The starting design is a nanobody whose three CDR loops, helped by its framework, rest against a largely helical, acidic surface of a MarR-type helix-turn-helix protein from Bacillales. Every structure here is modelled, and every effect on binding is a prediction, not a measurement.

Target: MLNTYIKECLYFTANRLSRVITKMAEDEFAASGLSPTYAYLLMAVYEKEGISQKELGEILHLQPSTVTRLVEKLAVKGLVYNRVEGRMSLIYTTDKGKALEKVIHECWMNLRSRYGAILGHAEGDELSLRLYEVSDQLENKD

Starting nanobody: DVQLQASGGGSVQAGGSLRLSCVASQNISDSWIAGWYRQVPGSQRERVALIRMETKLYAGSVEGRFTISRDNAKNSIYLQMNNLKPEDSAVYYCRAKWSRWYWGQGTQVTVSS

Co-folded model of the target and the binder:
């Protein structure tokens, strides 16, 4: 019955998928010089210059302390800077950080294309959206 | 803060059609997840349709009959509902997310036999 437990439980199947896709992401984002986590943070800033650290935590599903550390690391690398406006810390790209946008976008597209070629491109996109929805449902119970 | 205004609900006989609209108070781009949920009193809200970029998901009970779309120039999300059935009667809510989820006010859809 071990195969039943493995195949019929989200705990095992989701964690296995996470390990597989993380390896692919690390391989594809290597060309950016950043781990996927840092690259995704920059992608959020590209989408909204002046994004707050609170919004970064919400969109990336990260704890506030984690966001703070990642932003600080990117700032030390000269890729972002912050401005304090009232009680909010707003994050912007530097010229150096903005210069990475093209490479990061290509890395993201290559990752998506890689698993799309294996799963079917429409099927890969549908799975990604479905997993996002399922995660949101399980986390919020609404 | 993003506000969502849903409209287009109403009463229709089985087999009829309705088009729901949801207008956002600010620009919503393709990177946002947007969609429609419905709720019958005493039940949990259920996902009817979601859209992100060009990718769409539908509940099995509506696939082939409902179509979700968006018009970024109008900051709008639509649900075209064809061949409506009494089981489709519910309050329909739109949602959108960039950093967090926002809910629109519901619009009532009533399908009579």
């Amino acid at each position: 019955m071990l195969n039943t437990y493995i195949k019929e439980c989200l705990y095992f199947t989701a964690n296995r998928l996470s390990r597989v896709i993380t390896k692919m992401a690390e391989d594809e984002f290597a060309a950016s010089g950043l781990s996927p986590t840092y690259a995704y943070l920059l992608m959020a800033v590209y989408e909204k210059e002046g994004i707050s650290q609170k919004e970064l935590g919400e969109i990336l599903h990260l704890q506030p302390s984690t966001v703070t550390r990642l932003v600080e690391k990117l700032a030390v690398k000269g890729l972002v800077y912050n401005r304090v406006e009232g009680r909010m810390s707003l994050i912007y790209t530097t010229d150096k950080g903005k210069a990475l946008e093209k490479v990061i976008h290509e890395c993201w597209m290559n990752l998506r294309s890689r698993y799309g070629a294996i799963l079917g491109h429409a099927e890969g996109d549908e799975l990604s959206l479905r997993l996002y929805e399922v995660s949101d449902q399980l986390e919020n119970k609404d | 803060d993003v506000q969502l205004q849903a409209s287009g609900g109403g009463s229709v006989q089985a087999g009829g059609s309705l088009r729901l609209s949801c207008v956002a108070s600010q620009n919503i781009s393709d990177s946002w997840i947007a969609g429609w949920y419905r709720q019958v009193p005493g039940s949990q809200r259920e996902r009817v349709a979601l859209i992100r970029m060009e990718t769409k998901l539908y509940a099995g009970s509506v696939e082939g009959r409902f179509t979700i779309s968006r018009d970024n120039a109008k900051n709008s999300i639509y649900l075209q509902m064809n061949n409506l059935k009494p089981e489709d009667s519910a309050v329909y809510y739109c949602r959108a997310k960039w950093s967090r989820w926002y809910w629109g006010q519901g619009t009532q859809v009533t399908v009579s036999s």

Residues are numbered sequentially along each chain, not by an antibody scheme. The binder's Ile33, Leu50, Arg52, Thr55 and Leu57 cover the target helix running from Asp125 to Asp136, and its framework Arg47 forms a salt bridge with Glu133 there. CDR3 reaches the target's Tyr132 and Asp136, as well as a second patch around Glu47 and Ile59. Each step modifies the parent, meaning the best design so far.

Problem: What does A34V do in CDR1?

Solution: It is predicted to be neutral, so the parent stays. Neither alanine nor the bulkier valine makes steady contact with the target.

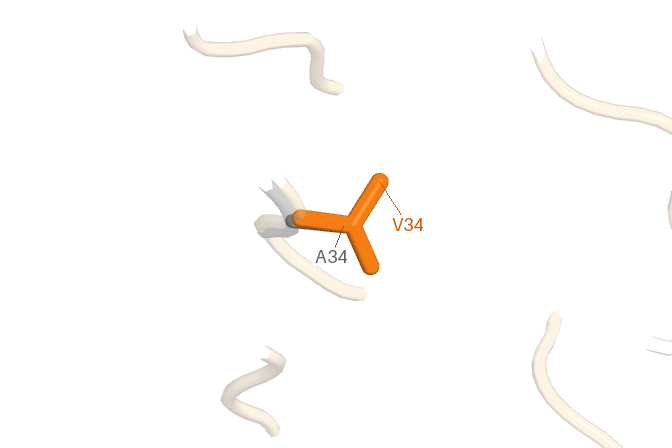
A34V, with no target residue near enough to draw; close-ups show old side chains in gray, new ones in orange and target residues in blue. Each close-up shows one of several predicted models, with close polar atoms joined by dashes; only those that persist from model to model count as bonds in the text.

Problem: How does the neighboring I33V fare?

Solution: It ranks about level and is not kept. Valine, one carbon shorter, still rests against the target's Leu129 and Tyr132, so either branched hydrophobic side chain seems to serve.

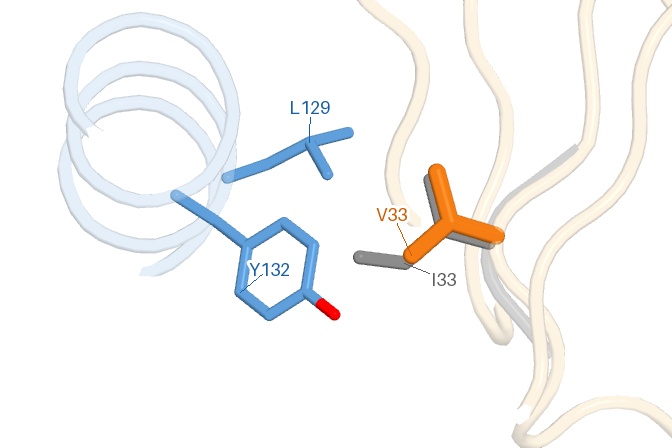
I33V beside the target's Leu129 and Tyr132.

Problem: What happens with R95Y in CDR3?

Solution: Predicted affinity is far lower, and no reliable bound arrangement emerges. The binder's Arg95 only grazes the target's Asp136, but its positive charge may matter more on this acidic surface than that light contact suggests.

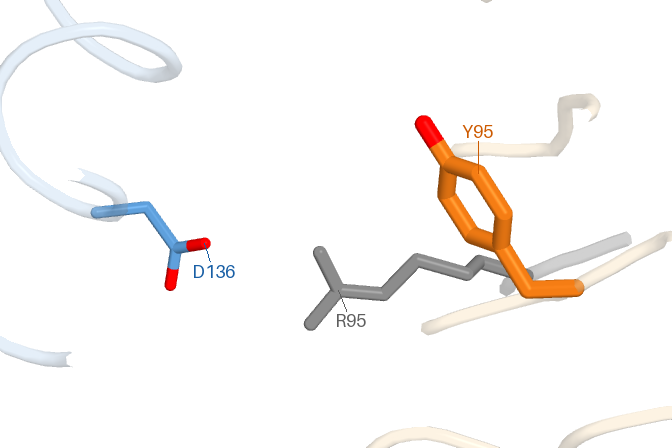
R95Y near the target's Asp136.

Problem: What comes of pairing M53R in CDR2 with K97Q in CDR3?

Solution: The pair ranks higher and becomes the parent. Binder position 53 has no steady contact either way. Gln97 gives up lysine's hydrogen bonds to the target's His61 and Tyr132, merely brushing Tyr132 and Asp136. Meanwhile, the binder's Leu50 gains contact with the target's Leu129, and its Arg52 hydrogen-bonds to Ser128 and the Asp125 backbone. Neither replacement can be credited alone.

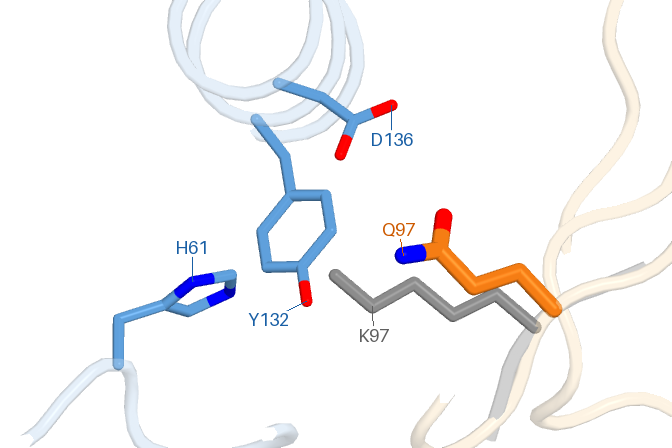
K97Q with the target's His61, Tyr132 and Asp136.

Problem: How does R52H affect CDR2?

Solution: It is predicted to be harmless, but brings no gain and is dropped. Histidine still leans on the target's Leu129 while losing both of arginine's new hydrogen bonds, which suggests those bonds contribute little.

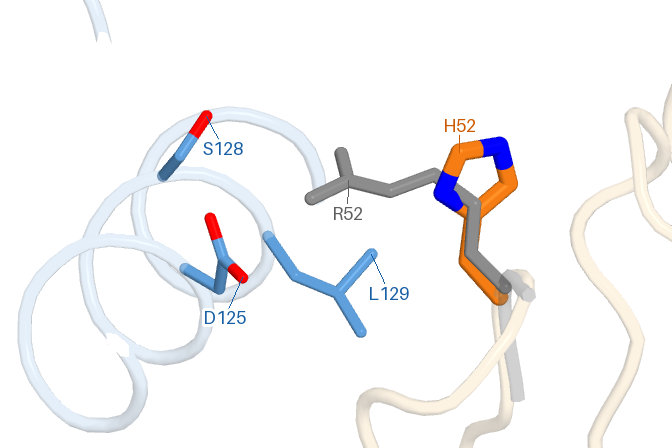
R52H with the target's Asp125, Ser128 and Leu129.

Problem: What about Q97N in CDR3?

Solution: Predicted affinity is higher, and the replacement is carried forward. Where glutamine hardly reached the target's Tyr132, asparagine lies against it and forms a hydrogen bond. The shorter side chain may position its amide better. The binder's Trp98 also gains a hydrogen bond to the target's Glu47.

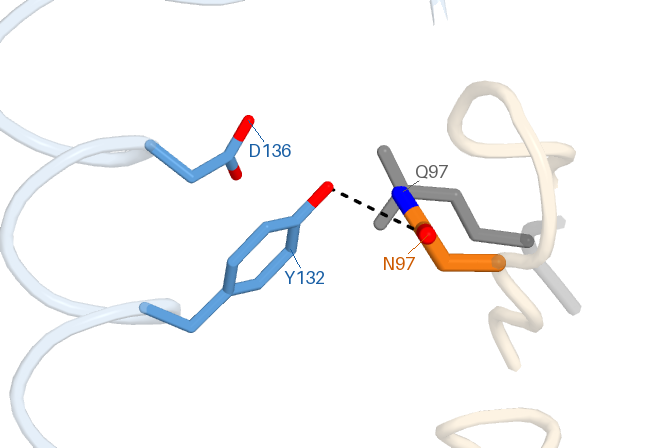
Q97N near the target's Tyr132 and Asp136.

Problem: What if A34V is combined with S99M in CDR3?

Solution: Together they are predicted to be beneficial, and both join the parent. Val34 again makes no steady contact. Ser99 only skimmed the target's Glu58 and Ile59, whereas methionine settles against Ile59. That hydrophobic contact is a plausible source of the gain, though S99M is not tested alone. The gain comes despite lost hydrogen bonds from the binder's Arg52 and Asn97.

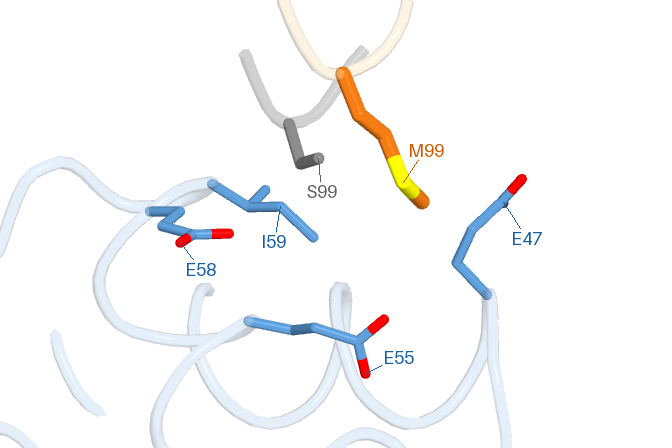
S99M with the target's Glu47, Glu55, Glu58 and Ile59.

Problem: Where does R52K leave the design?

Solution: It ranks higher and is adopted. Lysine, like arginine, lies against the target's Leu129, so the local contacts do not explain the improvement. Elsewhere, the binder's Asn97 recovers its hydrogen bond and packing with the target's Tyr132.

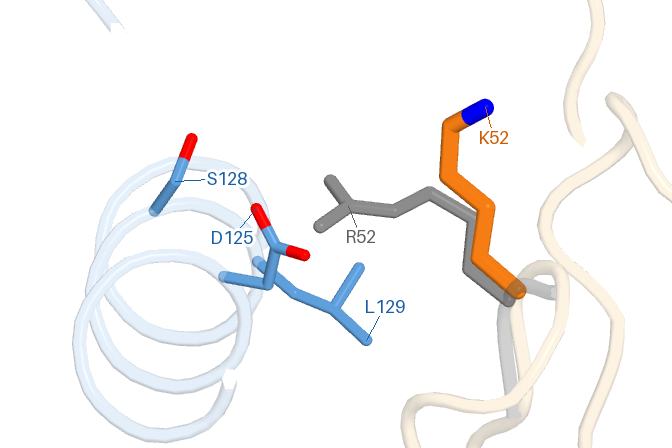
R52K with the target's Asp125, Ser128 and Leu129.

Problem: What is the effect of L57M in CDR2?

Solution: The design ranks far lower. Leucine touches the target's Glu126, Leu129 and Arg130, while methionine keeps only Arg130, and the binder's Thr55 loses Leu129 too. Leucine's branched shape probably fills this spot better than a slender, flexible chain.

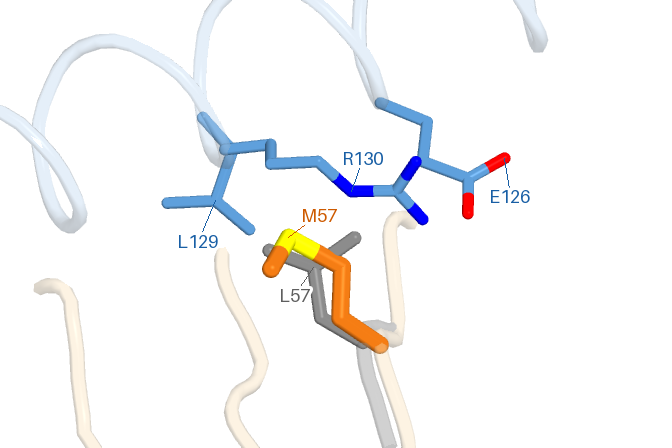
L57M with the target's Glu126, Leu129 and Arg130.

Problem: How does CDR3 respond to W98N?

Solution: Predicted affinity is essentially unchanged, and the parent stands. Tryptophan's hydrogen bond to the target's Glu47 disappears, and asparagine finds no steady partner. In this parent, the large ring appears dispensable.

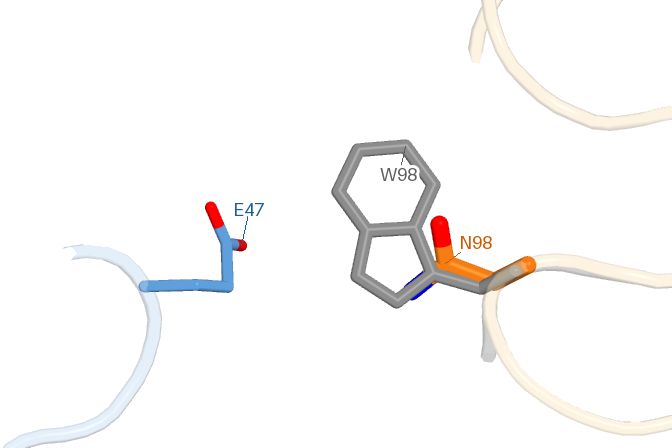
W98N near the target's Glu47.

Problem: What does T55R bring to CDR2?

Solution: It is predicted to be harmful. Threonine nestles against the target's Asp125, Glu126 and Leu129. Arginine adds a salt bridge with Asp125 and reaches Ala122, but lets go of Leu129. An exposed charge pair may be poor compensation for that close packing.

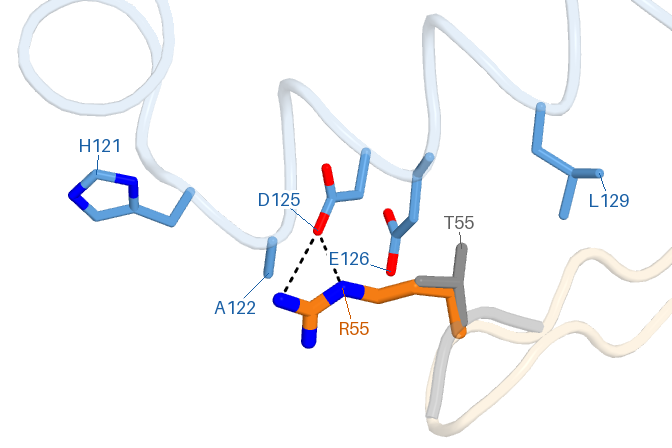
T55R with the target's His121, Ala122, Asp125, Glu126 and Leu129.

Problem: How do L50F in CDR2 and R95F in CDR3 fare together?

Solution: The pair is predicted to be strongly deleterious. Phe50 touches the target's Glu133, as leucine did. Arg95 forms a salt bridge with the target's Asp136 in this parent, and Phe95 has no steady contact. The binder's Tyr37 and Asn97 also lose packing against the target's Glu133 and Tyr132, respectively. This step cannot divide the cost between the replacements.

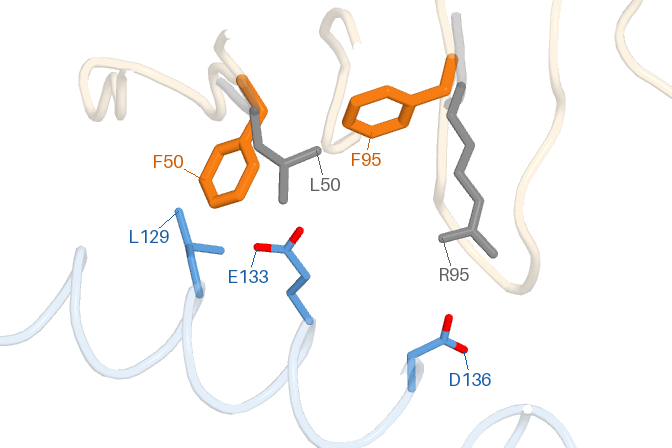
L50F and R95F with the target's Leu129, Glu133 and Asp136.

Problem: And L50F by itself?

Solution: It also ranks far lower, so this replacement suffices for a large loss. The ring still meets the target's Glu133, but the binder's Tyr37 loses that residue and its Asn97 no longer hydrogen-bonds to the target's Tyr132. New contacts elsewhere do not compensate. The extra bulk may disturb how the nanobody seats on the helix.

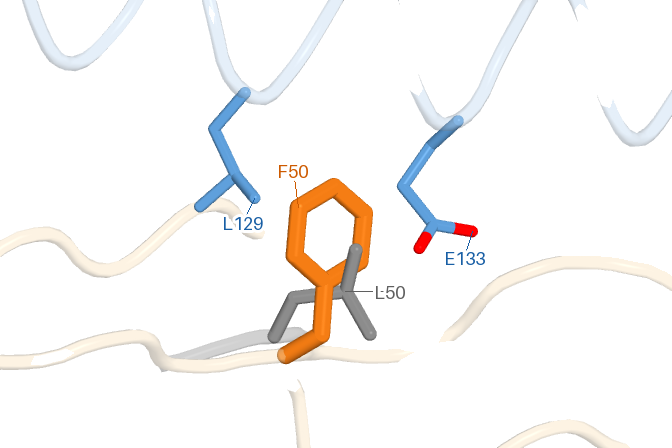
L50F with the target's Leu129 and Glu133.

Problem: What follows from making N97W and W101R in CDR3?

Solution: Predicted affinity is much lower. Trp97 stays against the target's Tyr132 but lacks asparagine's hydrogen bond. Trp101 spanned the target's Tyr132, Glu133 and Asp136. Arg101 retains only Asp136, through a salt bridge, and adds a hydrogen bond to Asn140. Either replacement, or both, could be responsible.

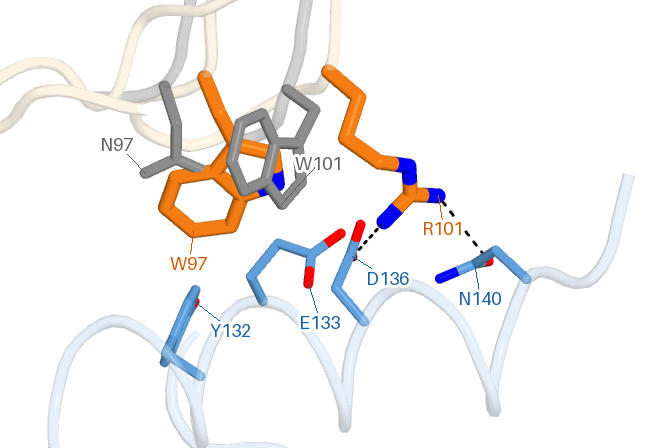
N97W and W101R with the target's Tyr132, Glu133, Asp136 and Asn140.

Problem: What does W101K do alone?

Solution: It is predicted to be very harmful. Lysine trades tryptophan's broad packing and hydrogen bond for a salt bridge with the target's Asp136, and the binder's Tyr37, Arg47 and Asn97 lose interactions too. As with arginine, a complementary charge seems unable to stand in for the flat ring.

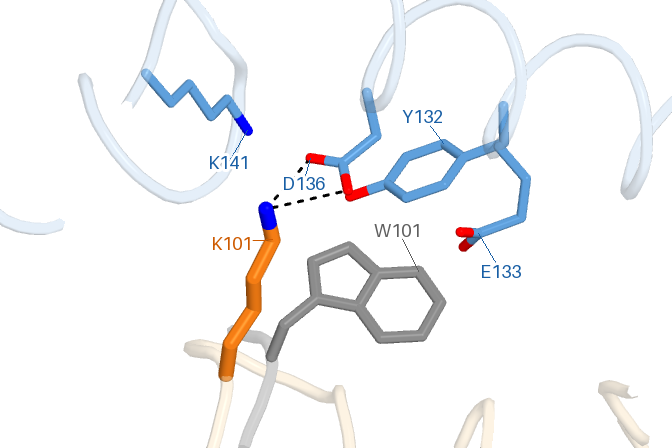
W101K with the target's Tyr132, Glu133, Asp136 and Lys141.

Problem: What does M99Y change in CDR3?

Solution: Predicted affinity is higher, and the replacement is kept. Tyrosine preserves methionine's packing against the target's Glu47 and Ile59 and adds a hydrogen bond to Glu47. A ring tipped with a hydroxyl probably suits this mix of hydrophobic and acidic surface.

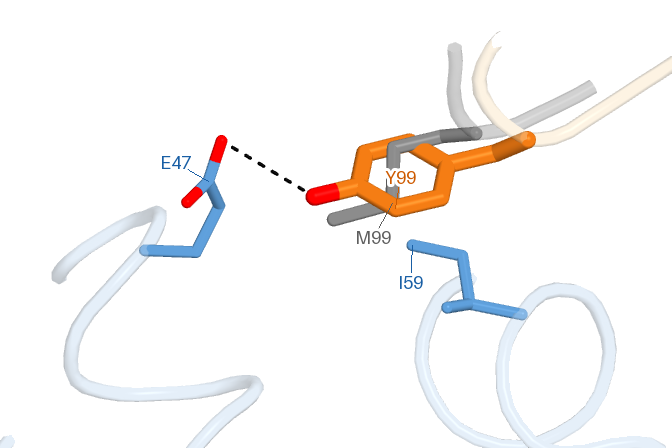
M99Y with the target's Glu47 and Ile59.

That design is the best overall. It carries A34V, R52K, M53R, K97N and S99Y, ranks far higher than the start and has a confidently modelled interface.

Final nanobody: DVQLQASGGGSVQAGGSLRLSCVASQNISDSWIVGWYRQVPGSQRERVALIKRETKLYAGSVEGRFTISRDNAKNSIYLQMNNLKPEDSAVYYCRANWYRWYWGQGTQVTVSS

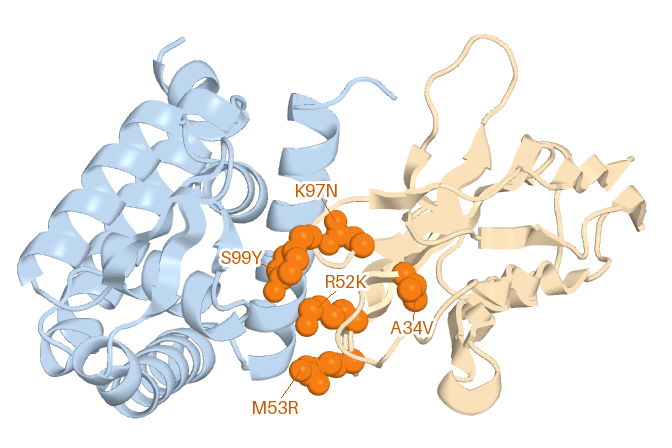
The final complex, with the target pale blue, the binder pale orange and side chains that differ from the start as orange spheres.

For this target, the predictions favor close packing along the helix. Around the target's Leu129, the binder does best with leucine at 57, compact threonine at 55, lysine at 52 and isoleucine or valine at 33. The target's Glu133 is met by the binder's Leu50 and framework Tyr37 and Arg47. In CDR3, the models prefer a short amide at 97 against the target's Tyr132, arginine at 95 beside Asp136, tryptophan at 101 across both, and tyrosine at 99 between Glu47 and Ile59. Binder positions 34 and 98 look more forgiving.

The predictions argue against aromatic rings at binder positions 50 and 95, methionine at 57, and giving up packing at 55 or 101 for a salt bridge, however acidic the nearby surface.